Mutating a nanobody against holo-[acyl-carrier-protein] synthase

Target, bacterial holo-[acyl-carrier-protein] synthase: MIEAVGVDIADVERIRKALDRWGDRFVERTFSRRESEYCRKHRDEAVRFAARFAAKEAFVKCMGSARGIPWNEIELVNDRSGKPRIELSETIRAKLQSRKVRRVHVSVSHTAHHAVAFVVFET

Starting nanobody: QVQLQESGGGLVQAGGSLRLSCAASGTLFGLVVMGWYRQAPGKERELVAGILSEGMIEYADSVKSRFTISRDNAKNTVYLQMNSLKPEDTAVYYCAAERVGKPDDPYWGQGTQVTVSS

In silico complex, binder last:
């Protein structure tokens, strides 16, 4: 059963400006080390960062509140097939268990200018 | 539907101090830069100070060391402490909220007048 859905769009150029403006402090607060290392392997890292940013925002929309949710503890990673998955800290996973959410689904798409993410909480 | 309400403006003599407050109400999702802009008559609105967190703060060169921005996340309020005020600081001061990574325009308050007499 679907418990929540969230969708978000991120502007790649606005993400690039945030990266330029605050550098590593912004990256370390907002993304896990695994995420930032993955993004920085690509020529246009801003597109990859924007995709992860959109996924985190879509996840937060499913939660209904951004309070007390560290952004770098919501991880977008690819499985072996290249399909994106969300991985969560124990603290966030416990919050999902209290809502009886058993699975989190994500889909991501992007252009050079925008990234979109769609997140579903399943009981 | 975010609403921003400024307070603390007024008339002050040169060399004096004022503290501006901006309370945000409504739902703010994501990372948000809170900031202060000002606009003097006949001039364009300019950034004064912005804050994402304590470690991510910026100031206009003209106010550096005289103004201090701070944020109380529990009250969803941002403050601008203005010291050593000069007549050229006279302007309408606007609070702004901008969501990081979004194409949206910033949310703006209605503004508060600051007048510094010589």
């Amino acid at each position: 059963m679907i418990e929540a859905v969230g969708v978000d769009i991120a502007d790649v150029e606005r993400i690039r400006k945030a990266l330029d403006r605050w550098g590593d402090r912004f990256v370390e607060r907002t993304f896990s080390r695994r995420e930032s290392e993955y993004c920085r392997k690509h020529r246009d890292e801003a597109v990859r960062f924007a995709a992860r940013f959109a996924a985190k925002e879509a996840f937060v929309k499913c939660m209904g509140s951004a309070r007390g949710i560290p952004w770098n503890e919501i991880e977008l990673v690819n499985d072996r097939s290249g399909k994106p998955r969300i991985e969560l800290s124990e603290t966030i996973r416990a919050k999902l268990q209290s809502r009886k959410v058993r699975r989190v689904h994500v889909s991501v798409s992007h252009t050079a200018h925008h990234a979109v993410a769609f997140v579903v909480f399943e009981t | 539907q975010v609403q921003l309400q400024e307070s603390g403006g007024g008339l002050v003599q040169a060399g004096g101090s004022l503290r501006l407050s901006c309370a945000a109400s409504g739902t703010l999702f994501g990372l948000v830069v809170m900031g202060w802009y000002r606009q003097a008559p006949g001039k364009e609105r300019e950034l004064v100070a912005g804050i994402l967190s304590e470690g991510m703060i910026e100031y206009a060169d003209s106010v550096k060391s005289r103004f201090t921005i701070s944020r109380d996340n529990a009250k969803n309020t941002v403050y601008l402490q203005m010291n050593s005020l000069k007549p050229e600081d006279t302007a309408v001061y606007y609070c702004a909220a901008e969501r990081v990574g979004k194409p949206d325009d910033p949310y703006w308050g209605q503004g508060t007048q600051v007048t510094v007499s010589s």

The target site is largely helical, with aromatic residues (Trp22, Phe26, Phe53, Trp71), arginines (Arg14, Arg21, Arg25, Arg29) and Glu57, while a strand contributes Asp8 and Asp11. All three of the nanobody's binding loops, CDR1 to CDR3, reach it. Numbering is sequential along each chain, and every mutation is in the nanobody. All structures and all verdicts on binding are computed, not measured.

1. F29H+E58Y changes Phe29 in CDR1, which rests on target Gly64, and Glu58 in CDR2, which forms a salt bridge with target Arg21. The variant looks neither better nor worse in prediction than the starting design, which remains the running best. His29 only grazes target Glu57, and Tyr58 lies against target Arg21 and Trp22. The new ring packing may offset the lost charge pair.

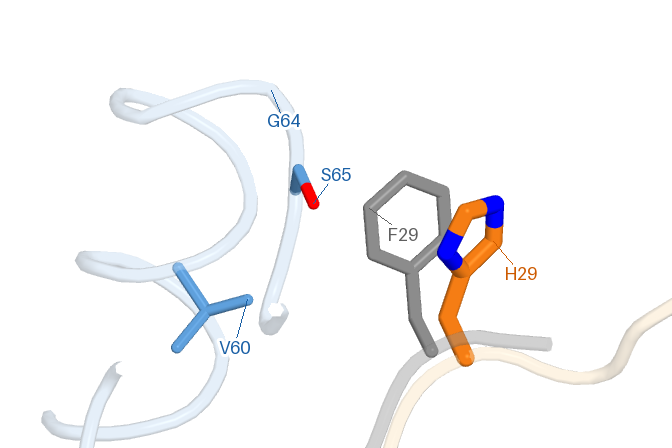
F29H near target Val60, Gly64 and Ser65, with the old side chain gray, the new one orange and target residues blue. Throughout, dashed lines are the polar contacts of just the one model drawn; the text goes by what most predictions agree on, which may be fewer bonds.

2. L52I+M56F alters two CDR2 residues. Leu52 touches target Trp22 and Phe26, and Met56 touches these as well as Arg25 and Arg29. The interface is predicted to weaken. Ile52 loses target Phe26 and Phe56 loses target Trp22. Poorer coverage of these rings may outweigh the salt bridge and backbone hydrogen bond that binder Glu54 gains with target Arg29.

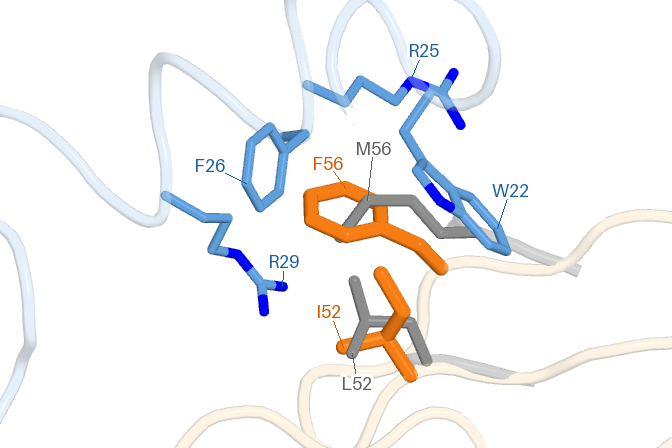
M56F and L52I beside target Trp22, Arg25, Phe26 and Arg29.

3. M56Y+G101P replaces the same methionine along with Gly101 in CDR3, whose backbone hydrogen-bonds to that of target Asp11. The variant is expected to bind far less strongly than the running best, and it cannot be placed reliably on the target. Proline lacks an amide hydrogen and restricts the backbone, which could disrupt this pairing, though the bulky tyrosine may also contribute.

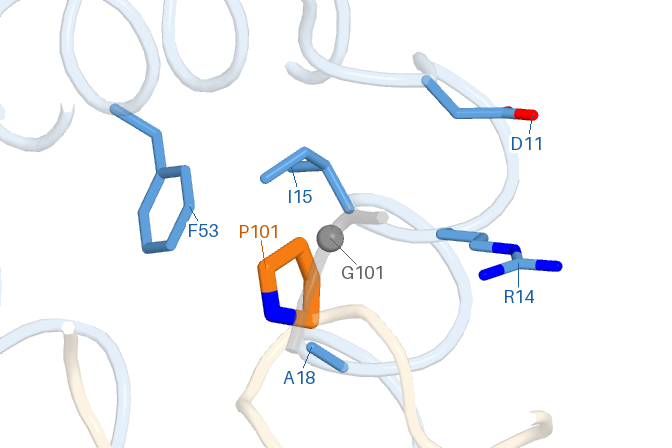
G101P with target Asp11, Arg14, Ile15, Ala18 and Phe53.

4. S53D+E58D changes Ser53 in CDR2, which just brushes target Arg29, and Glu58, the partner of target Arg21. The variant looks like a better binder in prediction and becomes the running best. Asp53 forms a salt bridge with target Arg29, while the shorter Asp58 keeps the bridge to Arg21. Elsewhere, binder Asp104 gains a backbone hydrogen bond with target Arg14, and binder Phe29 leaves target Gly64. The added charge pair is a plausible cause, although neither mutation is tested alone.

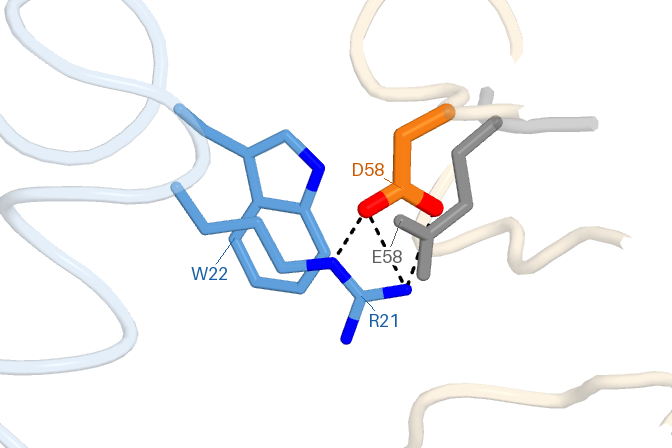
E58D beside target Arg21 and Trp22.

5. L31R+G101L replaces Leu31 in CDR1, which sits against target Phe53 and Trp71, and Gly101, the backbone partner of target Asp11. The modelled interface becomes much weaker. Arg31 still touches both rings, but brings a charge to a nonpolar patch. Leu101 keeps the backbone bond and reaches target Ile15, Phe26 and Phe53, while binder Val100 loses Phe53. The charge, the crowding or both may be responsible.

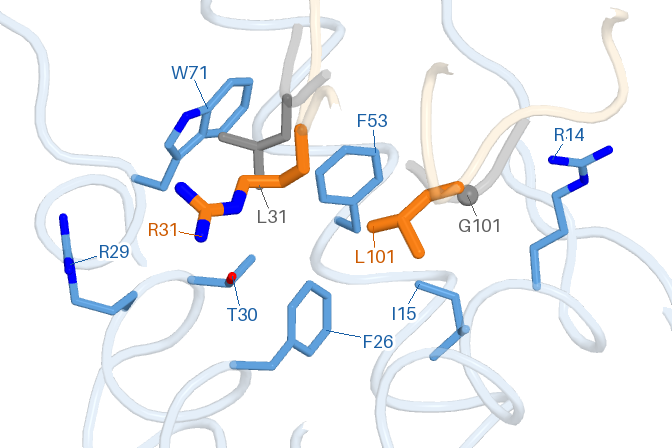
G101L and L31R among target Arg14, Ile15, Phe26, Arg29, Thr30, Phe53 and Trp71.

6. G30P+L52T changes Gly30 in CDR1, in faint contact with target Glu57 and Trp71, and Leu52, here resting on target Trp22. Predicted binding falls far below that of the running best, and no dependable arrangement of the complex emerges. Proline might distort CDR1, and threonine offers less nonpolar surface, but there are no reliable contacts to settle the matter.

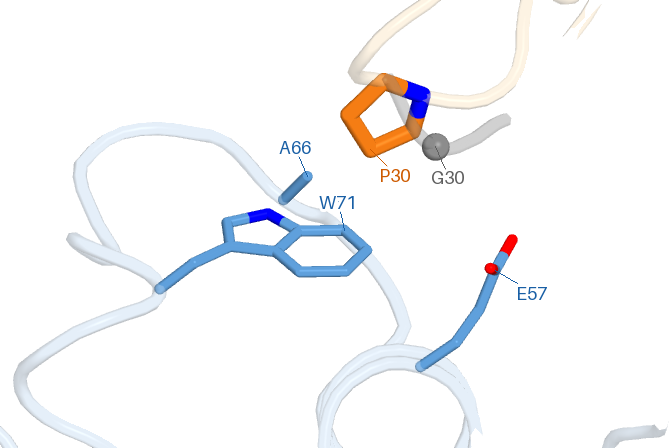
G30P, with the variant laid onto the earlier design's pose, near target Glu57, Ala66 and Trp71.

7. G55D+D58E alters Gly55 in CDR2, which makes a backbone hydrogen bond with target Arg25, and Asp58, paired with target Arg21. The variant looks about as good as the running best in prediction, and is not carried forward. Both interactions persist, and Asp55 adds no salt bridge. An extra acid near an arginine does not necessarily pair with it.

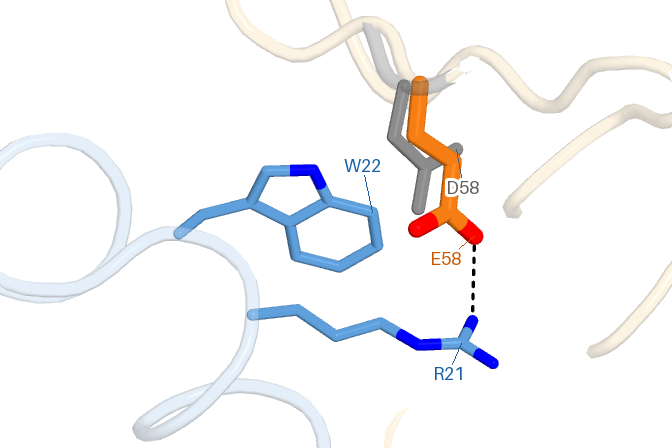
D58E next to target Arg21 and Trp22.

8. F29W+D53R+R99N+G101Q spans all three loops. Phe29 now skims target Glu57, Asp53 and Arg99 form salt bridges with target Arg29 and Glu57 respectively, and Gly101 bonds to the backbone of target Asp11. The interface is predicted to become far weaker. Trp29 reaches target Gly64 and Ser65, but Arg53 puts a positive charge beside target Arg29, and Asn99 has no lasting contact. Gln101 trades the Asp11 bond for contacts with target Ala10, Arg14 and Phe53. Binder Pro103 gains target Arg14 as Glu98 loses its bridge there, and binder Val100 leaves target Phe26 and Phe53. The broken charge pairs and rearranged CDR3 probably both matter.

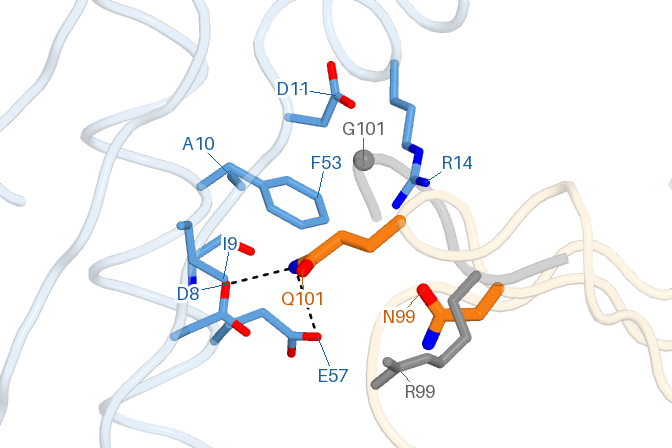
G101Q and R99N with target Asp8, Ile9, Ala10, Asp11, Arg14, Phe53 and Glu57.

9. D58Y+V100W replaces Asp58, bridged to target Arg21, and Val100 in CDR3, nestled against target Phe26 and Phe53. The variant is expected to bind much less strongly than the running best. Tyr58 touches target Trp22 and gives up the bridge. Trp100 lies against target Ala18, Trp22 and Phe26, losing Phe53. Since Tyr58 was tolerated in trial 1, suspicion falls on the large tryptophan, though the surrounding sequence differs.

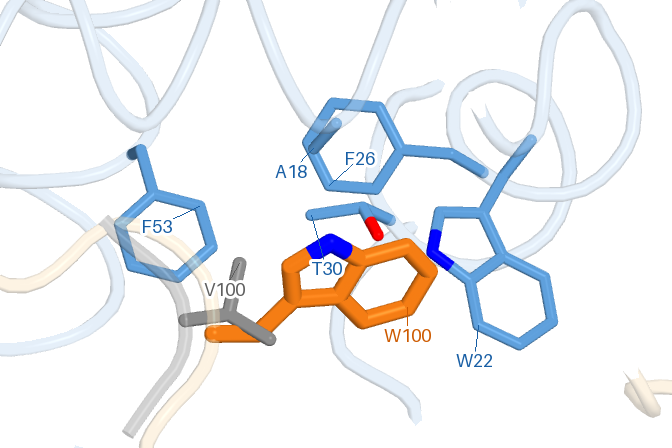
V100W among target Ala18, Trp22, Phe26, Thr30 and Phe53.

10. V33M+M56L changes Val33 in CDR1, which touches target Trp22, and Met56, which spans target Trp22, Arg25, Phe26 and Arg29. The computed result is a worse binder than the running best. Met33 keeps its contact, but Leu56 no longer reaches target Arg29. Binder Leu31 gains a backbone hydrogen bond with target Glu57, while binder Pro103 loses target Asp11. These small shifts do not clearly explain the decline.

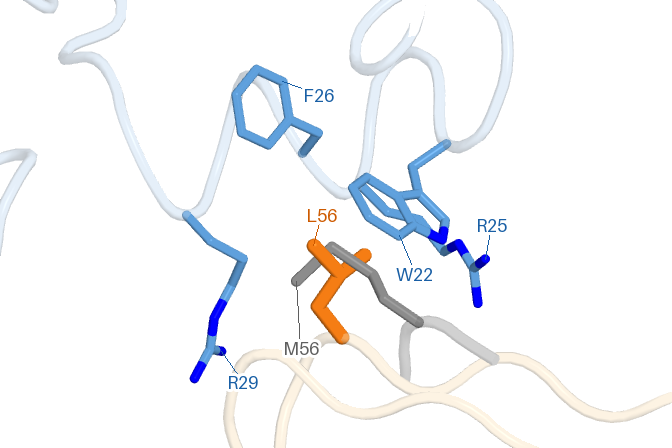
M56L against target Trp22, Arg25, Phe26 and Arg29.

11. M56I+I57T again replaces Met56, together with its CDR2 neighbor Ile57, which hardly meets target Trp22. The modelled interface becomes far stronger, making this the running best. Ile56 touches target Trp22, Arg25 and Arg29, binder Leu31 picks up target Phe26, and Thr57 makes a backbone hydrogen bond with target Arg25. Both new residues branch close to the backbone and may settle the loop into a better fit, but their contributions cannot be separated.

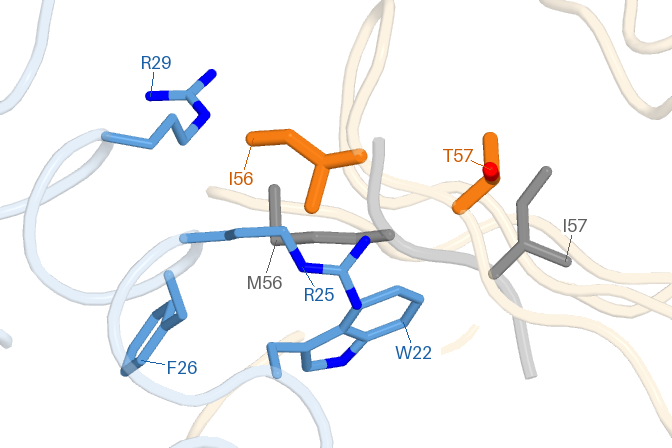
M56I and I57T beside target Trp22, Arg25, Phe26 and Arg29.

12. F29G+L31T shrinks two CDR1 residues. Phe29 is back on target Gly64, and Leu31 now covers target Phe26, Arg29, Phe53 and Trp71. The variant is predicted to bind far less strongly than the running best. Gly29 only grazes target Ala66 and Trp71, while Thr31 keeps target Phe26 and hydrogen-bonds to Thr30. The nanobody shifts, and CDR2 trades several contacts, gaining a salt bridge from Asp53 to target Arg25 but losing Thr57's bond there. This suggests that nonpolar bulk in CDR1 helps position the whole binder.

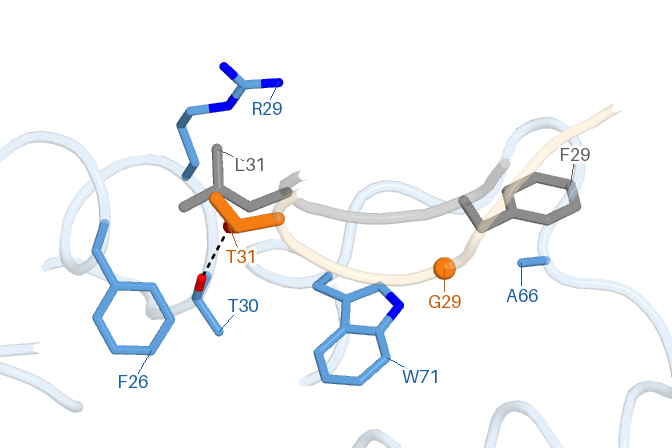
L31T and F29G, with the old binder laid onto the new pose, near target Phe26, Arg29, Thr30, Ala66 and Trp71.

13. F29E+G50M changes Phe29, on target Gly64, and Gly50 in CDR2, which scarcely reaches target Arg21 and Trp22. The variant looks like a worse binder in prediction. Glu29 merely brushes target Lys61 without forming a salt bridge, while Met50 presses against target Arg21 and Trp22. Losing the ring may cost packing, or methionine may crowd a space that suits glycine.

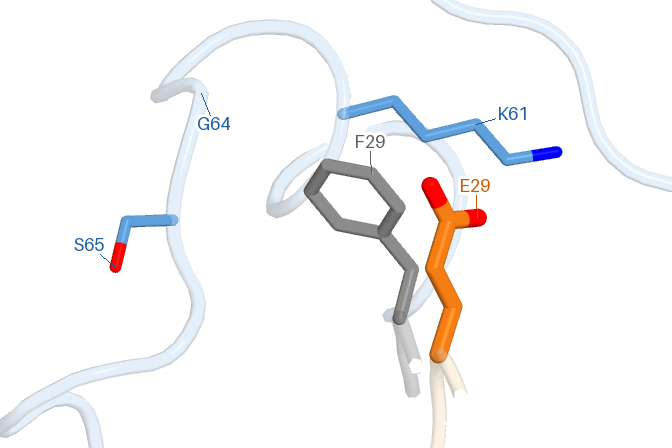
F29E near target Lys61, Gly64 and Ser65.

14. V32I+D58E lengthens Val32 in CDR1, which has no persistent target contact, and Asp58, which pairs with target Arg21 and touches Trp22. The interface is expected to weaken. Ile32 stays clear of the target and Glu58 keeps both partners, though binder Pro103 loses target Asp11. The contacts offer little explanation. D58E was tolerated in trial 7, so Ile32 might act indirectly on loop shape.

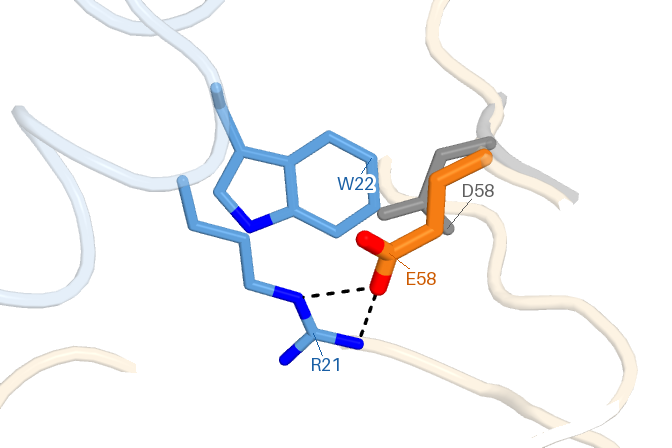
D58E alongside target Arg21 and Trp22.

15. L31I+V33E+L52V+P103S alters Leu31, on target Phe26, Arg29, Phe53 and Trp71; Val33, on target Trp22; and Leu52, on target Trp22 and Phe26. It also replaces Pro103 in CDR3, which touches target Asp11 and makes a backbone hydrogen bond with Arg14. The variant is predicted to bind more strongly and becomes the running best. Ile31 and Val52 keep their aromatic partners, with Ile31 exchanging target Arg29 for Thr30. Glu33 forms a salt bridge with target Arg21 and both touches and hydrogen-bonds to Trp22. Ser103 hydrogen-bonds to target Asp11 and keeps the Arg14 bond, and binder Glu54 gains a backbone hydrogen bond with target Arg29. Adding polar bonds while preserving nonpolar packing probably helps, though no single mutation can be credited.

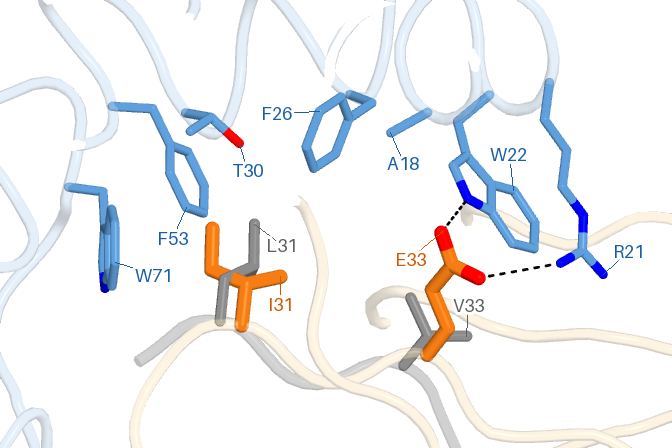
L31I and V33E among target Ala18, Arg21, Trp22, Phe26, Thr30, Phe53 and Trp71.

The best design overall carries L31I+V33E+L52V+S53D+M56I+I57T+E58D+P103S. Its interface is modelled with confidence, and it is predicted to bind far better than the starting nanobody.

Final nanobody: QVQLQESGGGLVQAGGSLRLSCAASGTLFGIVEMGWYRQAPGKERELVAGIVDEGITDYADSVKSRFTISRDNAKNTVYLQMNSLKPEDTAVYYCAAERVGKSDDPYWGQGTQVTVSS

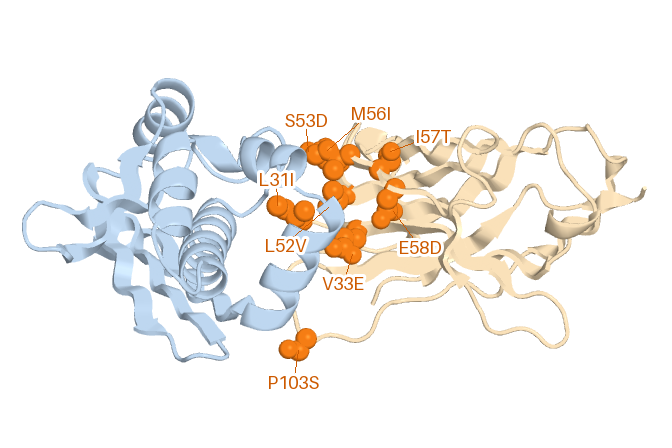
The whole final complex, with the target pale blue, the binder pale orange and side chains that differ from the start as orange spheres.

Against this target, the predictions favor medium-sized aliphatic side chains on the aromatic patch. Binder Ile31, Val52, Ile56 and Val100 together cover target Trp22, Phe26, Phe53 and Trp71, while binder Phe29 rests on target Glu57, Val60 and Lys61. Acids suit the nearby arginines, with binder Glu33 and Asp58 at target Arg21, Asp53 at Arg29 and Glu98 at Arg14. The target's acidic part favors the opposite charge, with binder Arg99 at Glu57 and Lys102 at Asp8 and Glu57. Binder Gly101 and Ser103 supply hydrogen bonds to target Asp11.

The predictions argue against replacing binder Gly101, putting aromatic rings at binder positions 56 or 100, placing charged or polar residues at 31, introducing proline at 30, or setting a positive charge opposite target Arg29. Each was tried only alongside other mutations, so these cautions are inferences.